Fitting a nanobody to the surface of NirD

The surface this nanobody covers is a patch of short strands and adjoining loops on NirD, the small subunit of a bacterial nitrite reductase. The strands offer tryptophan, isoleucine, threonine and glutamate side chains, while the loops add proline, several aromatic rings and backbone groups available for hydrogen bonding.

The target sequence is: MPQFVAVCAVDEIPEGQGRVFQAAGREIALFRVGGQFYALDNICPHRGGPLGEGIVWGTEVTCPWHAWSFDLRTGAYTFDPELAVEKFEVRVEDGQVQVAV

The starting nanobody is: EVQLVESGGGLVQPGGSLRLSCAASGFTFSDYRVGWFRQAPGQEREFVALIEAESGRTDYEDSAKGRFTISRDNAKNTVYLQMNSLKPEDTGVYFCAAASTYRYADKVEHYWGQGTQVTVSS

A model of the two together, with the target as the first chain:
């Protein structure tokens, strides 16, 4: 059963940006958009590029290696939605962003 | 040598219209996803609109839907943002950004313009 793990303070992630964190042996890309947080597996399924370092375009992120883009809300690859990166549940508690891993 | 140059900003009354242009030199826009972002004083830069390279797919932030239209003219190496029904909340510096869709490169190339001021005020 996944458990929530605190990964950062809310203000460590500027609006419209992503950051990379380690949680429970997983590499997590955590994004802040419109006051909401989204968490995806950091490993782009194409060739392993770091999604948390990508350019954020609204609710999409573009992998910095080969420009694959993924929907932050669902993890879906924008070109072919049947391909997806794992999405994790996120909550904010006591000023900390927590991710269910 | 590589430049993105925004133009078309200005002062306009609420309900008015402006058309922003983003012209590229030193590279060809047709292979790039292009987007517009805006930054109001004291705020983080916010996504406004994008247009995809190959598919031409567009997307917009919620408040821009129905009011703004992004378009691309590859022959002129230029992307436009038509902004209608402008509101005071639209005030800010508007930046053009381009990111390559070069699938086999080890790193996506990306560029930002210097911005053009849009002020919506009575």
């Amino acid at each position: 059963m996944p458990q929530f793990v605190a990964v950062c303070a809310v203000d460590e992630i500027p609006e419209g940006q992503g950051r990379v964190f380690q949680a429970a042996g997983r590499e997590i890309a955590l994004f802040r958009v419109g006051g909401q947080f989204y968490a995806l597996d950091n490993i782009c399924p194409h060739r392993g590029g770091p999604l948390g370092e990508g350019i954020v375009w609204g609710t999409e992120v573009t992998c910095p290696w080969h420009a694959w883009s993924f929907d932050l809300r669902t993890g879906a690859y924008t070109f072919d939605p049947e391909l997806a990166v794992e999405k994790f549940e996120v909550r904010v508690e006591d000023g900390q962003v927590q991710v269910a891993v | 040598e590589v430049q993105l140059v925004e133009s078309g900003g200005g002062l306009v009354q609420p309900g008015g219209s402006l058309r922003l242009s983003c012209a590229a030199s030193g590279f060809t826009f047709s292979d790039y996803r292009v987007g517009w972002f805006r930054q109001a004083p004291g705020q983080e830069r916010e996504f406004v609109a994008l247009i995809e390279a190959e598919s031409g797919r567009t997307d917009y932030e919620d408040s821009a839907k129905g009011r703004f239209t992004i378009s691309r003219d590859n022959a002129k190496n230029t992307v436009y943002l038509q902004m209608n029904s402008l509101k005071p909340e639209d005030t800010g510096v508007y930046f053009c950004a381009a990111a390559s869709t070069y699938r086999y490169a080890d790193k996506v190339e990306h560029y930002w313009g210097q911005g053009t001021q849009v002020t919506v005020s009575s």

All structures and binding effects described here are model predictions, not experimental findings. Residues are numbered sequentially along each chain, without an antibody numbering scheme.

At the start, the binder's Arg33, Phe37, Phe47, Leu50 and Ala99 gather around NirD's Trp57, and its Arg33 and Arg57 form salt bridges with NirD's Glu60. CDR3, the third of the nanobody's variable loops, reaches target Ile55 and the stretch from Pro64 to Ala67. Each candidate is made from the best design so far and compared with it.

1. Q: What does Lys107→Ala do in the binder's CDR3? A: It leaves predicted binding about the same. The lysine only grazes NirD's Pro64 and Trp65, while the alanine forms a backbone-to-backbone hydrogen bond with Trp65. The long, charged side chain appears dispensable, and the new bond brings no clear net benefit. The starting design stays in place.

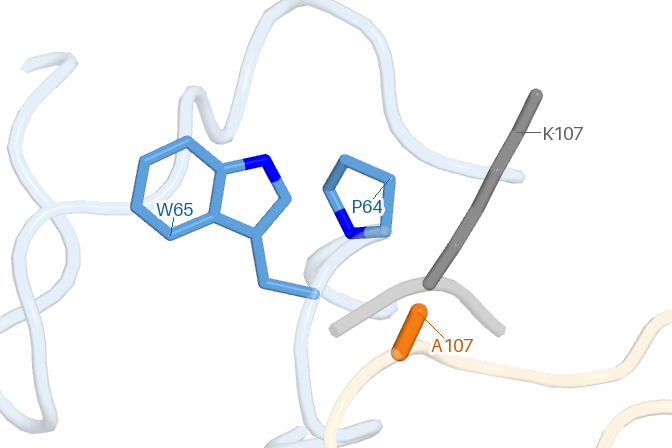
Lys107→Ala is shown beside NirD's Pro64 and Trp65, with the old side chain gray, the new one orange and target residues blue. Here and below, any dashes link polar atoms that lie close in one sampled model; the discussion ignores those that don't recur across predictions.

2. Q: How do Asp106→Pro and His110→Ile fare together in CDR3? A: The pair is about level with the starting design by the score. Aspartate brushes target Trp65 and His66, proline brushes only His66, and isoleucine rests on target Ile55 as histidine does. Elsewhere, binder Glu44 trades contact with target Glu15 for a hydrogen bond to Gln17, and binder Val108 loses its backbone bond to target Pro64. These changes may offset one another, and neither substitution is kept.

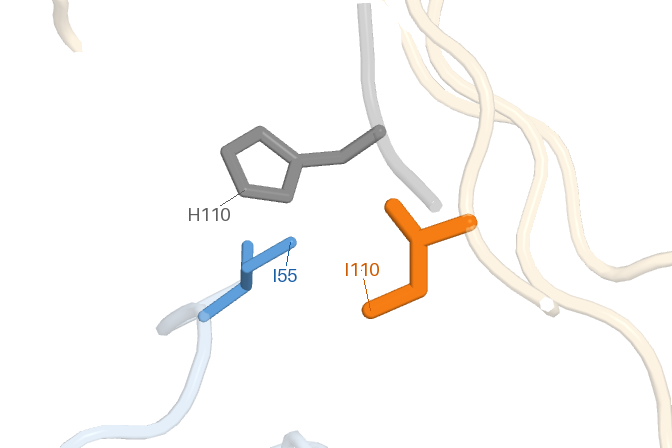
His110→Ile is shown with NirD's Ile55.

3. Q: What happens with Arg33→Phe in CDR1? A: This is predicted to diminish binding greatly. Arginine does two jobs, lying against NirD's Trp57 and pairing its positive charge with Glu60. Phenylalanine offers a flat surface but cannot form the salt bridge, which may explain the drop. The model finds no reliable placement for this candidate, so its contacts are unknown, and Arg33 stays.

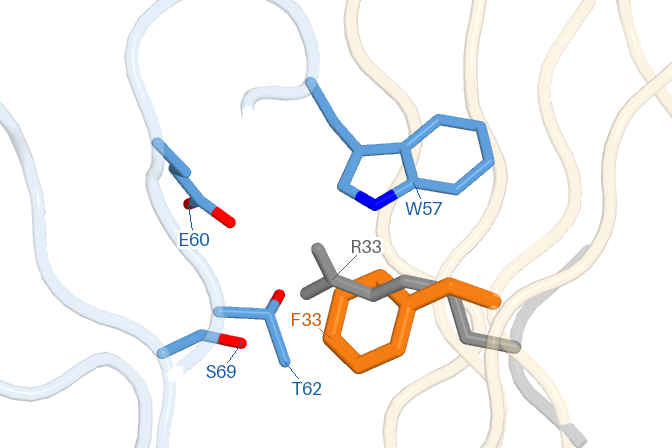
Arg33→Phe is shown among NirD's Trp57, Glu60, Thr62 and Ser69.

4. Q: What is the effect of Tyr102→Thr in CDR3? A: Expected affinity hardly moves. Both the large ring and the small threonine make only glancing contact with NirD's His66, suggesting that this side chain contributes little in the current pose. The substitution is not carried forward.

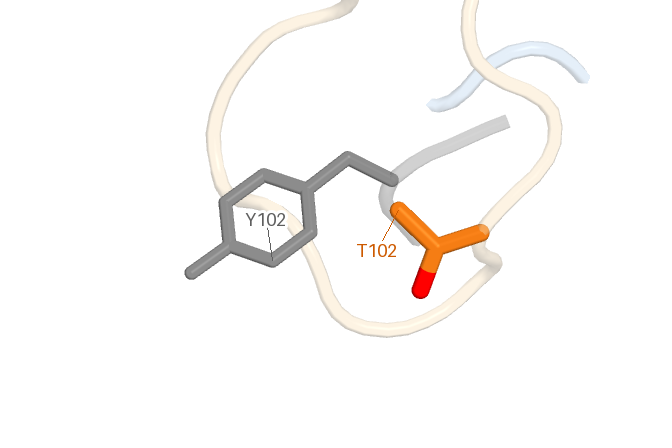
Tyr102→Thr is shown with no target residue close enough to draw.

5. Q: How does the design respond to Gly35→Glu in CDR1? A: It becomes far less likely to bind, by the model. Glycine sits just within reach of NirD's Trp57, and with glutamate there is no dependable bound arrangement. A plausible reading is that a long, charged side chain has no room beside the tryptophan, or disturbs the nanobody's own packing. Glycine is retained.

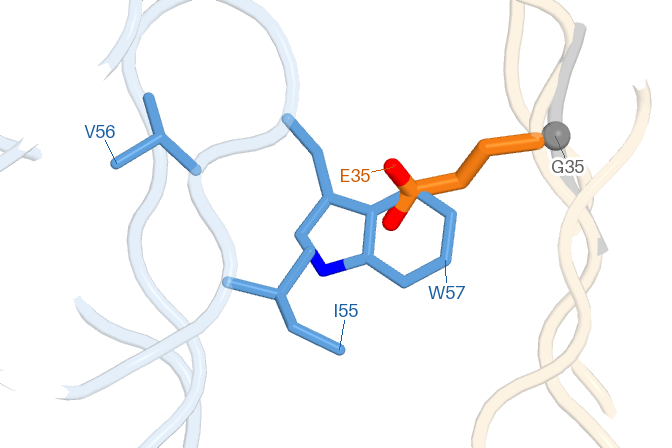
Gly35→Glu is shown near NirD's Ile55, Val56 and Trp57, with the variant laid onto the earlier design's pose.

6. Q: What follows from Arg33→Trp in CDR1? A: The candidate is far inferior by the score. Arginine's contact with target Trp57 and salt bridge with Glu60 give way to a complex the model cannot settle with confidence. Two different aromatic replacements now behave alike, which suggests that a ring cannot stand in for arginine's charge and flexible reach. Arg33 again stays.

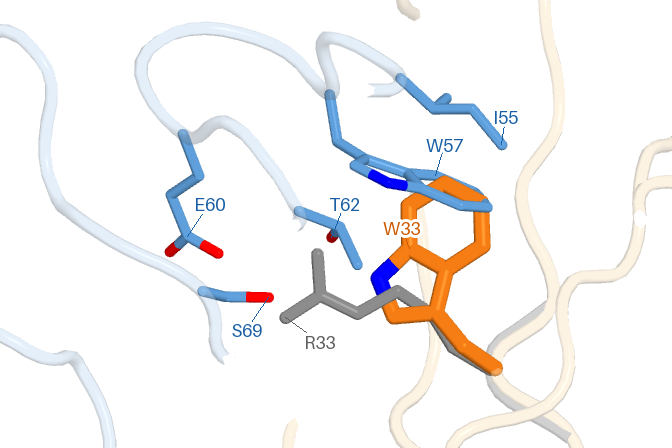
Arg33→Trp is overlaid on the earlier design's pose, with NirD's Ile55, Trp57, Glu60, Thr62 and Ser69.

7. Q: What does Ala99→Gln do near the start of CDR3? A: It is expected to enhance affinity. Alanine touches NirD's Trp57, whereas glutamine keeps that contact and extends to Thr62, both packing against it and forming a hydrogen bond. A longer side chain with a neutral, polar tip seems well suited to a spot where an aromatic ring neighbors a hydroxyl group. This becomes the best design so far.

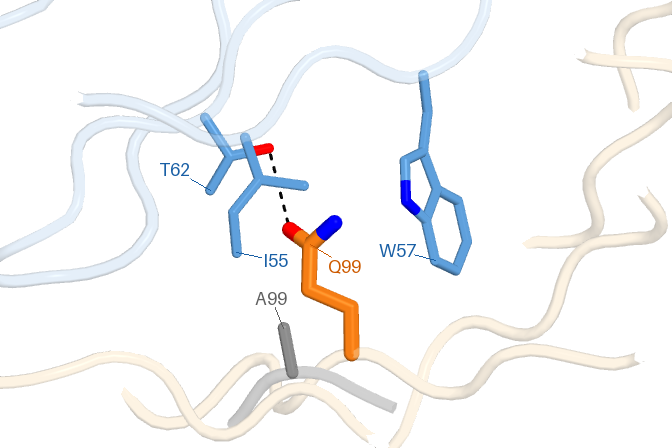
Ala99→Gln is shown with NirD's Ile55, Trp57 and Thr62.

8. Q: How does Thr101→Ser in CDR3 compare? A: Serine is superior by the score. Both residues only skim NirD's Ala67, so the contacts do not explain the gain. Removing threonine's methyl group while keeping a hydroxyl might let the loop settle more comfortably. Ser101 is carried forward with Gln99.

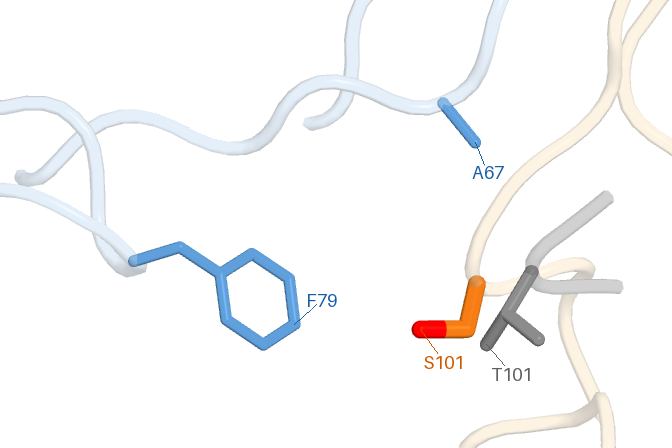
Thr101→Ser is shown near NirD's Ala67 and Phe79.

9. Q: What about Ser101→Asp at the same position? A: Aspartate is predicted to diminish binding. Like serine, it scarcely meets target Ala67, although binder Glu44 gains contact with target Pro14 and binder Tyr102 with Ala67. Those additions do not account for the decline. With serine ahead of both threonine and aspartate, the position may prefer a very small, neutral residue. Serine stays.

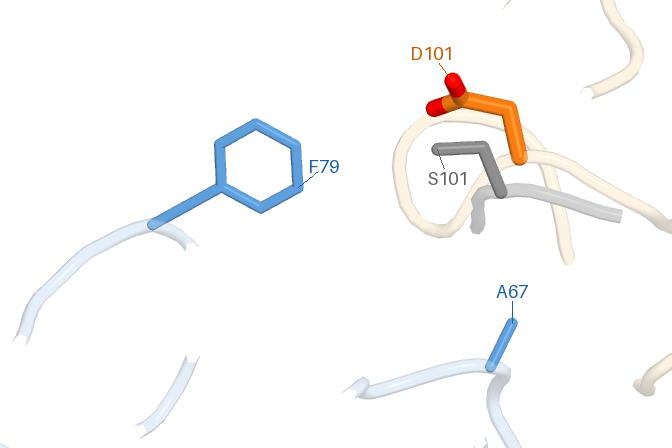
Ser101→Asp is shown near NirD's Ala67 and Phe79.

10. Q: What happens with Val108→Asn in CDR3? A: The model rates this candidate more likely to bind. Both residues nestle against NirD's Pro64, His66 and Ala67, but valine bonds to the Pro64 backbone through its own backbone, while asparagine uses its side-chain amide. The pose also shifts. Binder Arg103 now lies against target Phe79 and hydrogen-bonds to its backbone, binder Tyr104 meets target Trp68, and binder Asp59 is no longer close to the like-charged target Glu60. In exchange, binder Ala97 loses contact with target Trp57, and binder Gln99 loses its bond to target Thr62. The benefit may come from this wider rearrangement as much as from the amide itself. Asn108 is kept.

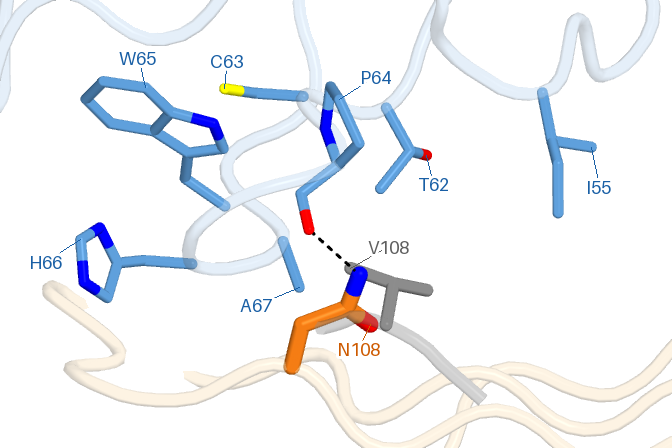
Val108→Asn is shown with NirD's Ile55 and the stretch from Thr62 to Ala67.

11. Q: What is the effect of Ser55→Asp in CDR2? A: It is expected to reduce affinity. Neither residue has a lasting contact with NirD, so the effect looks indirect. Binder Asp59 returns to the vicinity of target Glu60, binder Arg103 loses its bond to target Phe79, and binder Tyr104 loses its contact with target Trp68 and backbone bond to Tyr77. A new hydrogen bond from binder Gln99 to target Trp57 and contact between binder Tyr102 and target Phe79 apparently fail to compensate. Extra negative charge may be unwelcome on a loop facing Glu60, and serine is retained.

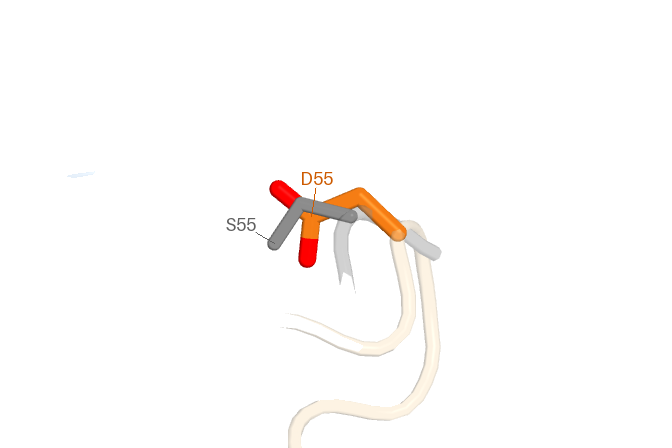
Ser55→Asp is shown with no target residue near enough to draw.

12. Q: How does His110→Tyr fare toward the end of CDR3? A: Predicted binding is essentially unchanged. Histidine by now only brushes NirD's Ile55, and tyrosine makes fuller contact with it. Hydrogen bonds also appear from binder Glu44 to target Gln17 and from binder Gln99 to target Trp57. The added contacts bring no clear advantage, so tyrosine is not adopted.

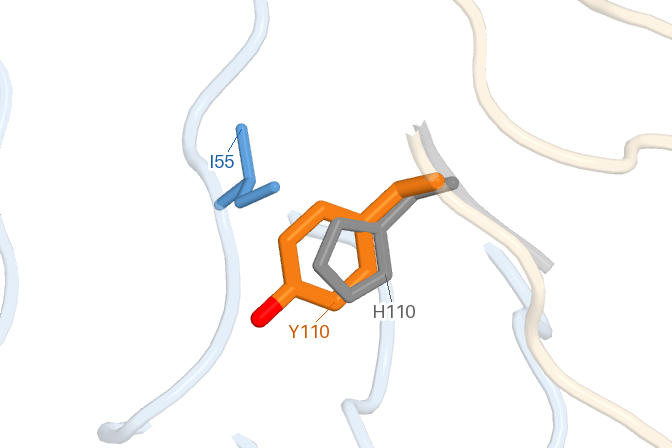
His110→Tyr is shown beside NirD's Ile55.

13. Q: What does Tyr104→Asp do in the middle of CDR3? A: By the score, it roughly ties with the best design so far. Tyrosine lies against NirD's Trp68 and Tyr77, hydrogen-bonds to Asp80 and has a backbone bond to Tyr77. Aspartate keeps only the backbone bond. Meanwhile, binder Arg103 gains a salt bridge with target Asp80 and binder Glu44 bonds to target Gln17, which may make up for the missing ring. Tyr104 remains.

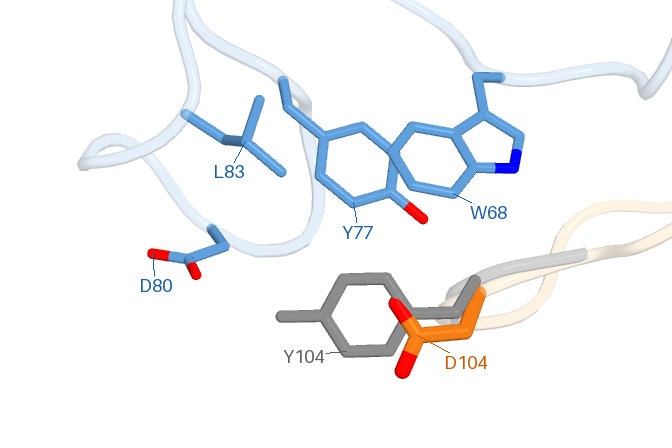
Tyr104→Asp is shown among NirD's Trp68, Tyr77, Asp80 and Leu83.

14. Q: What comes of combining Asp31→Asn in CDR1 with His110→Leu in CDR3? A: Together they are predicted to boost binding. Position 31 loses a negative charge but has no consistent target contact before or after. Leucine settles against NirD's Ile55, a natural hydrophobic partner that histidine only grazes. Binder Ala97 regains contact with target Trp57, and binder Gln99 hydrogen-bonds to that same tryptophan. Leucine is the more visible change, but tyrosine also reaches Ile55 without a gain, and neither substitution is tested alone. The credit belongs to the pair, and both are kept.

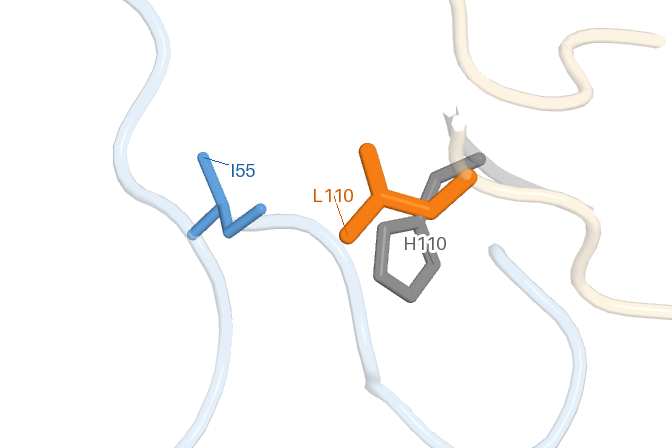
His110→Leu is shown beside NirD's Ile55.

15. Q: How do Gln99→Phe and Asp106→Pro fare together in CDR3? A: They are expected to reduce affinity sharply. The binder takes a different pose, in which phenylalanine rests on NirD's Pro64, replacing glutamine's contacts with Trp57 and Thr62 and its hydrogen bond to Trp57. Position 106 goes from grazing target His66 to grazing Arg19. Losing glutamine's fit is a reasonable suspect, though proline could also constrain the loop, and the two effects cannot be separated here. Neither is adopted.

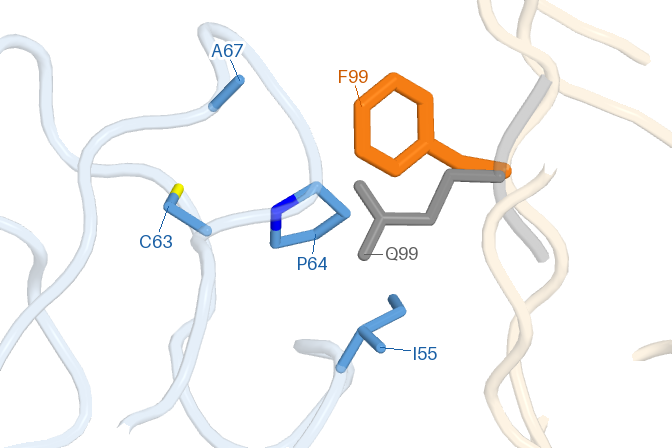
Gln99→Phe is shown with NirD's Ile55, Cys63, Pro64 and Ala67, with the old binder laid onto the new pose.

16. Q: What happens with Gln99→Ala, which restores the starting residue? A: This candidate is much less likely to bind, by the model. Alanine still touches NirD's Trp57 but gives up the hydrogen bond to it and the contact with Thr62. Binder Ala97 also leaves Trp57, and binder Asn108 loses both its bond and its packing with target Pro64. New salt bridges from binder Glu44 to target Arg19 and binder Asp106 to target Arg47, plus a hydrogen bond from Asp106 to target His46, do not rescue it. The loss is larger than the original gain, suggesting that later substitutions depend on glutamine, which stays.

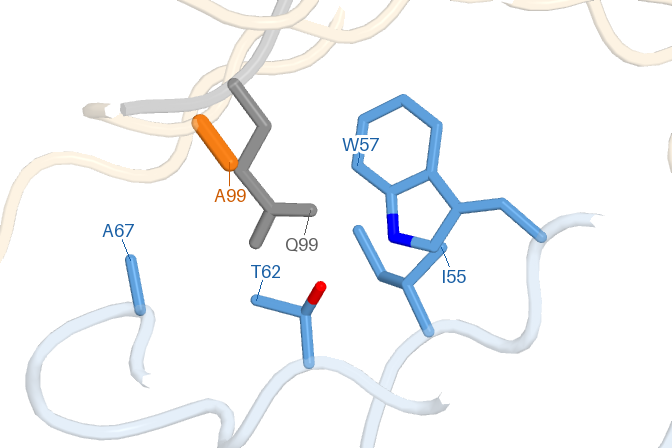
Gln99→Ala is shown with NirD's Ile55, Trp57, Thr62 and Ala67.

17. Q: What is the effect of Asp106→Tyr in CDR3? A: Expected affinity stays about where it is. The small acid and the large aromatic residue each make only faint contact with NirD's His66, as might be expected at a tolerant edge of the interface. Aspartate is retained.

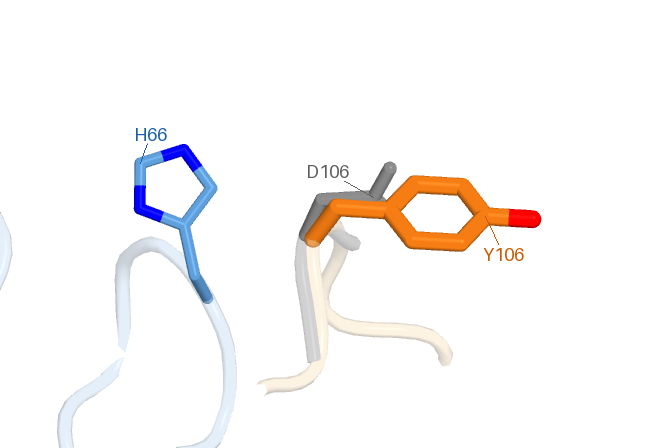
Asp106→Tyr is shown near NirD's His66.

The best design overall is candidate 14, which carries Asp31→Asn, Ala99→Gln, Thr101→Ser, Val108→Asn and His110→Leu. It is far superior to the starting design by the score, and its interface is predicted with confidence.

Its sequence is: EVQLVESGGGLVQPGGSLRLSCAASGFTFSNYRVGWFRQAPGQEREFVALIEAESGRTDYEDSAKGRFTISRDNAKNTVYLQMNSLKPEDTGVYFCAAQSSYRYADKNELYWGQGTQVTVSS

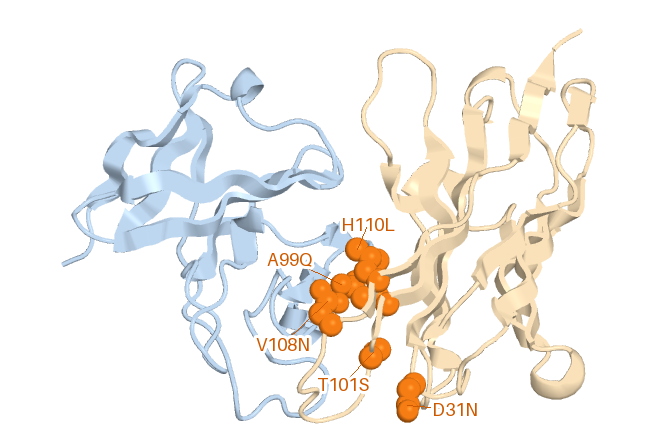
The whole final complex is shown with NirD in pale blue, the binder in pale orange and the side chains that differ from the start as orange spheres.

The predictions favor a binder built around NirD's Trp57 and Glu60. The binder's Phe37, Phe47, Leu50 and Ala97 give the tryptophan a hydrophobic surround, while its Arg33 and Arg57 supply positive charge for the glutamate. Of these, only Arg33 is varied, and it appears valuable because it serves both target residues. At binder position 99, the preference is for glutamine, long enough to reach target Trp57 and Thr62 and able to hydrogen-bond.

Along the rest of CDR3, the model favors a small serine at 101 and an asparagine at 108 that bonds to the backbone of target Pro64. Leucine at 110, against target Ile55, is favored in combination with binder Asn31. The binder's Arg103, Tyr104 and Ala105 extend the interface over target Trp68, Tyr77, Phe79 and Asp80, partly through backbone hydrogen bonds. The ring at 104 seems replaceable, and single substitutions at 102, 106 and 107 make little difference.

The predictions argue against aromatic rings at binder position 33, glutamate in place of Gly35, aspartate at 55 or 101, and giving up Gln99. Extra contacts at the rim do not reliably help, so the favored designs keep the fit around NirD's Trp57, Glu60 and Pro64 intact.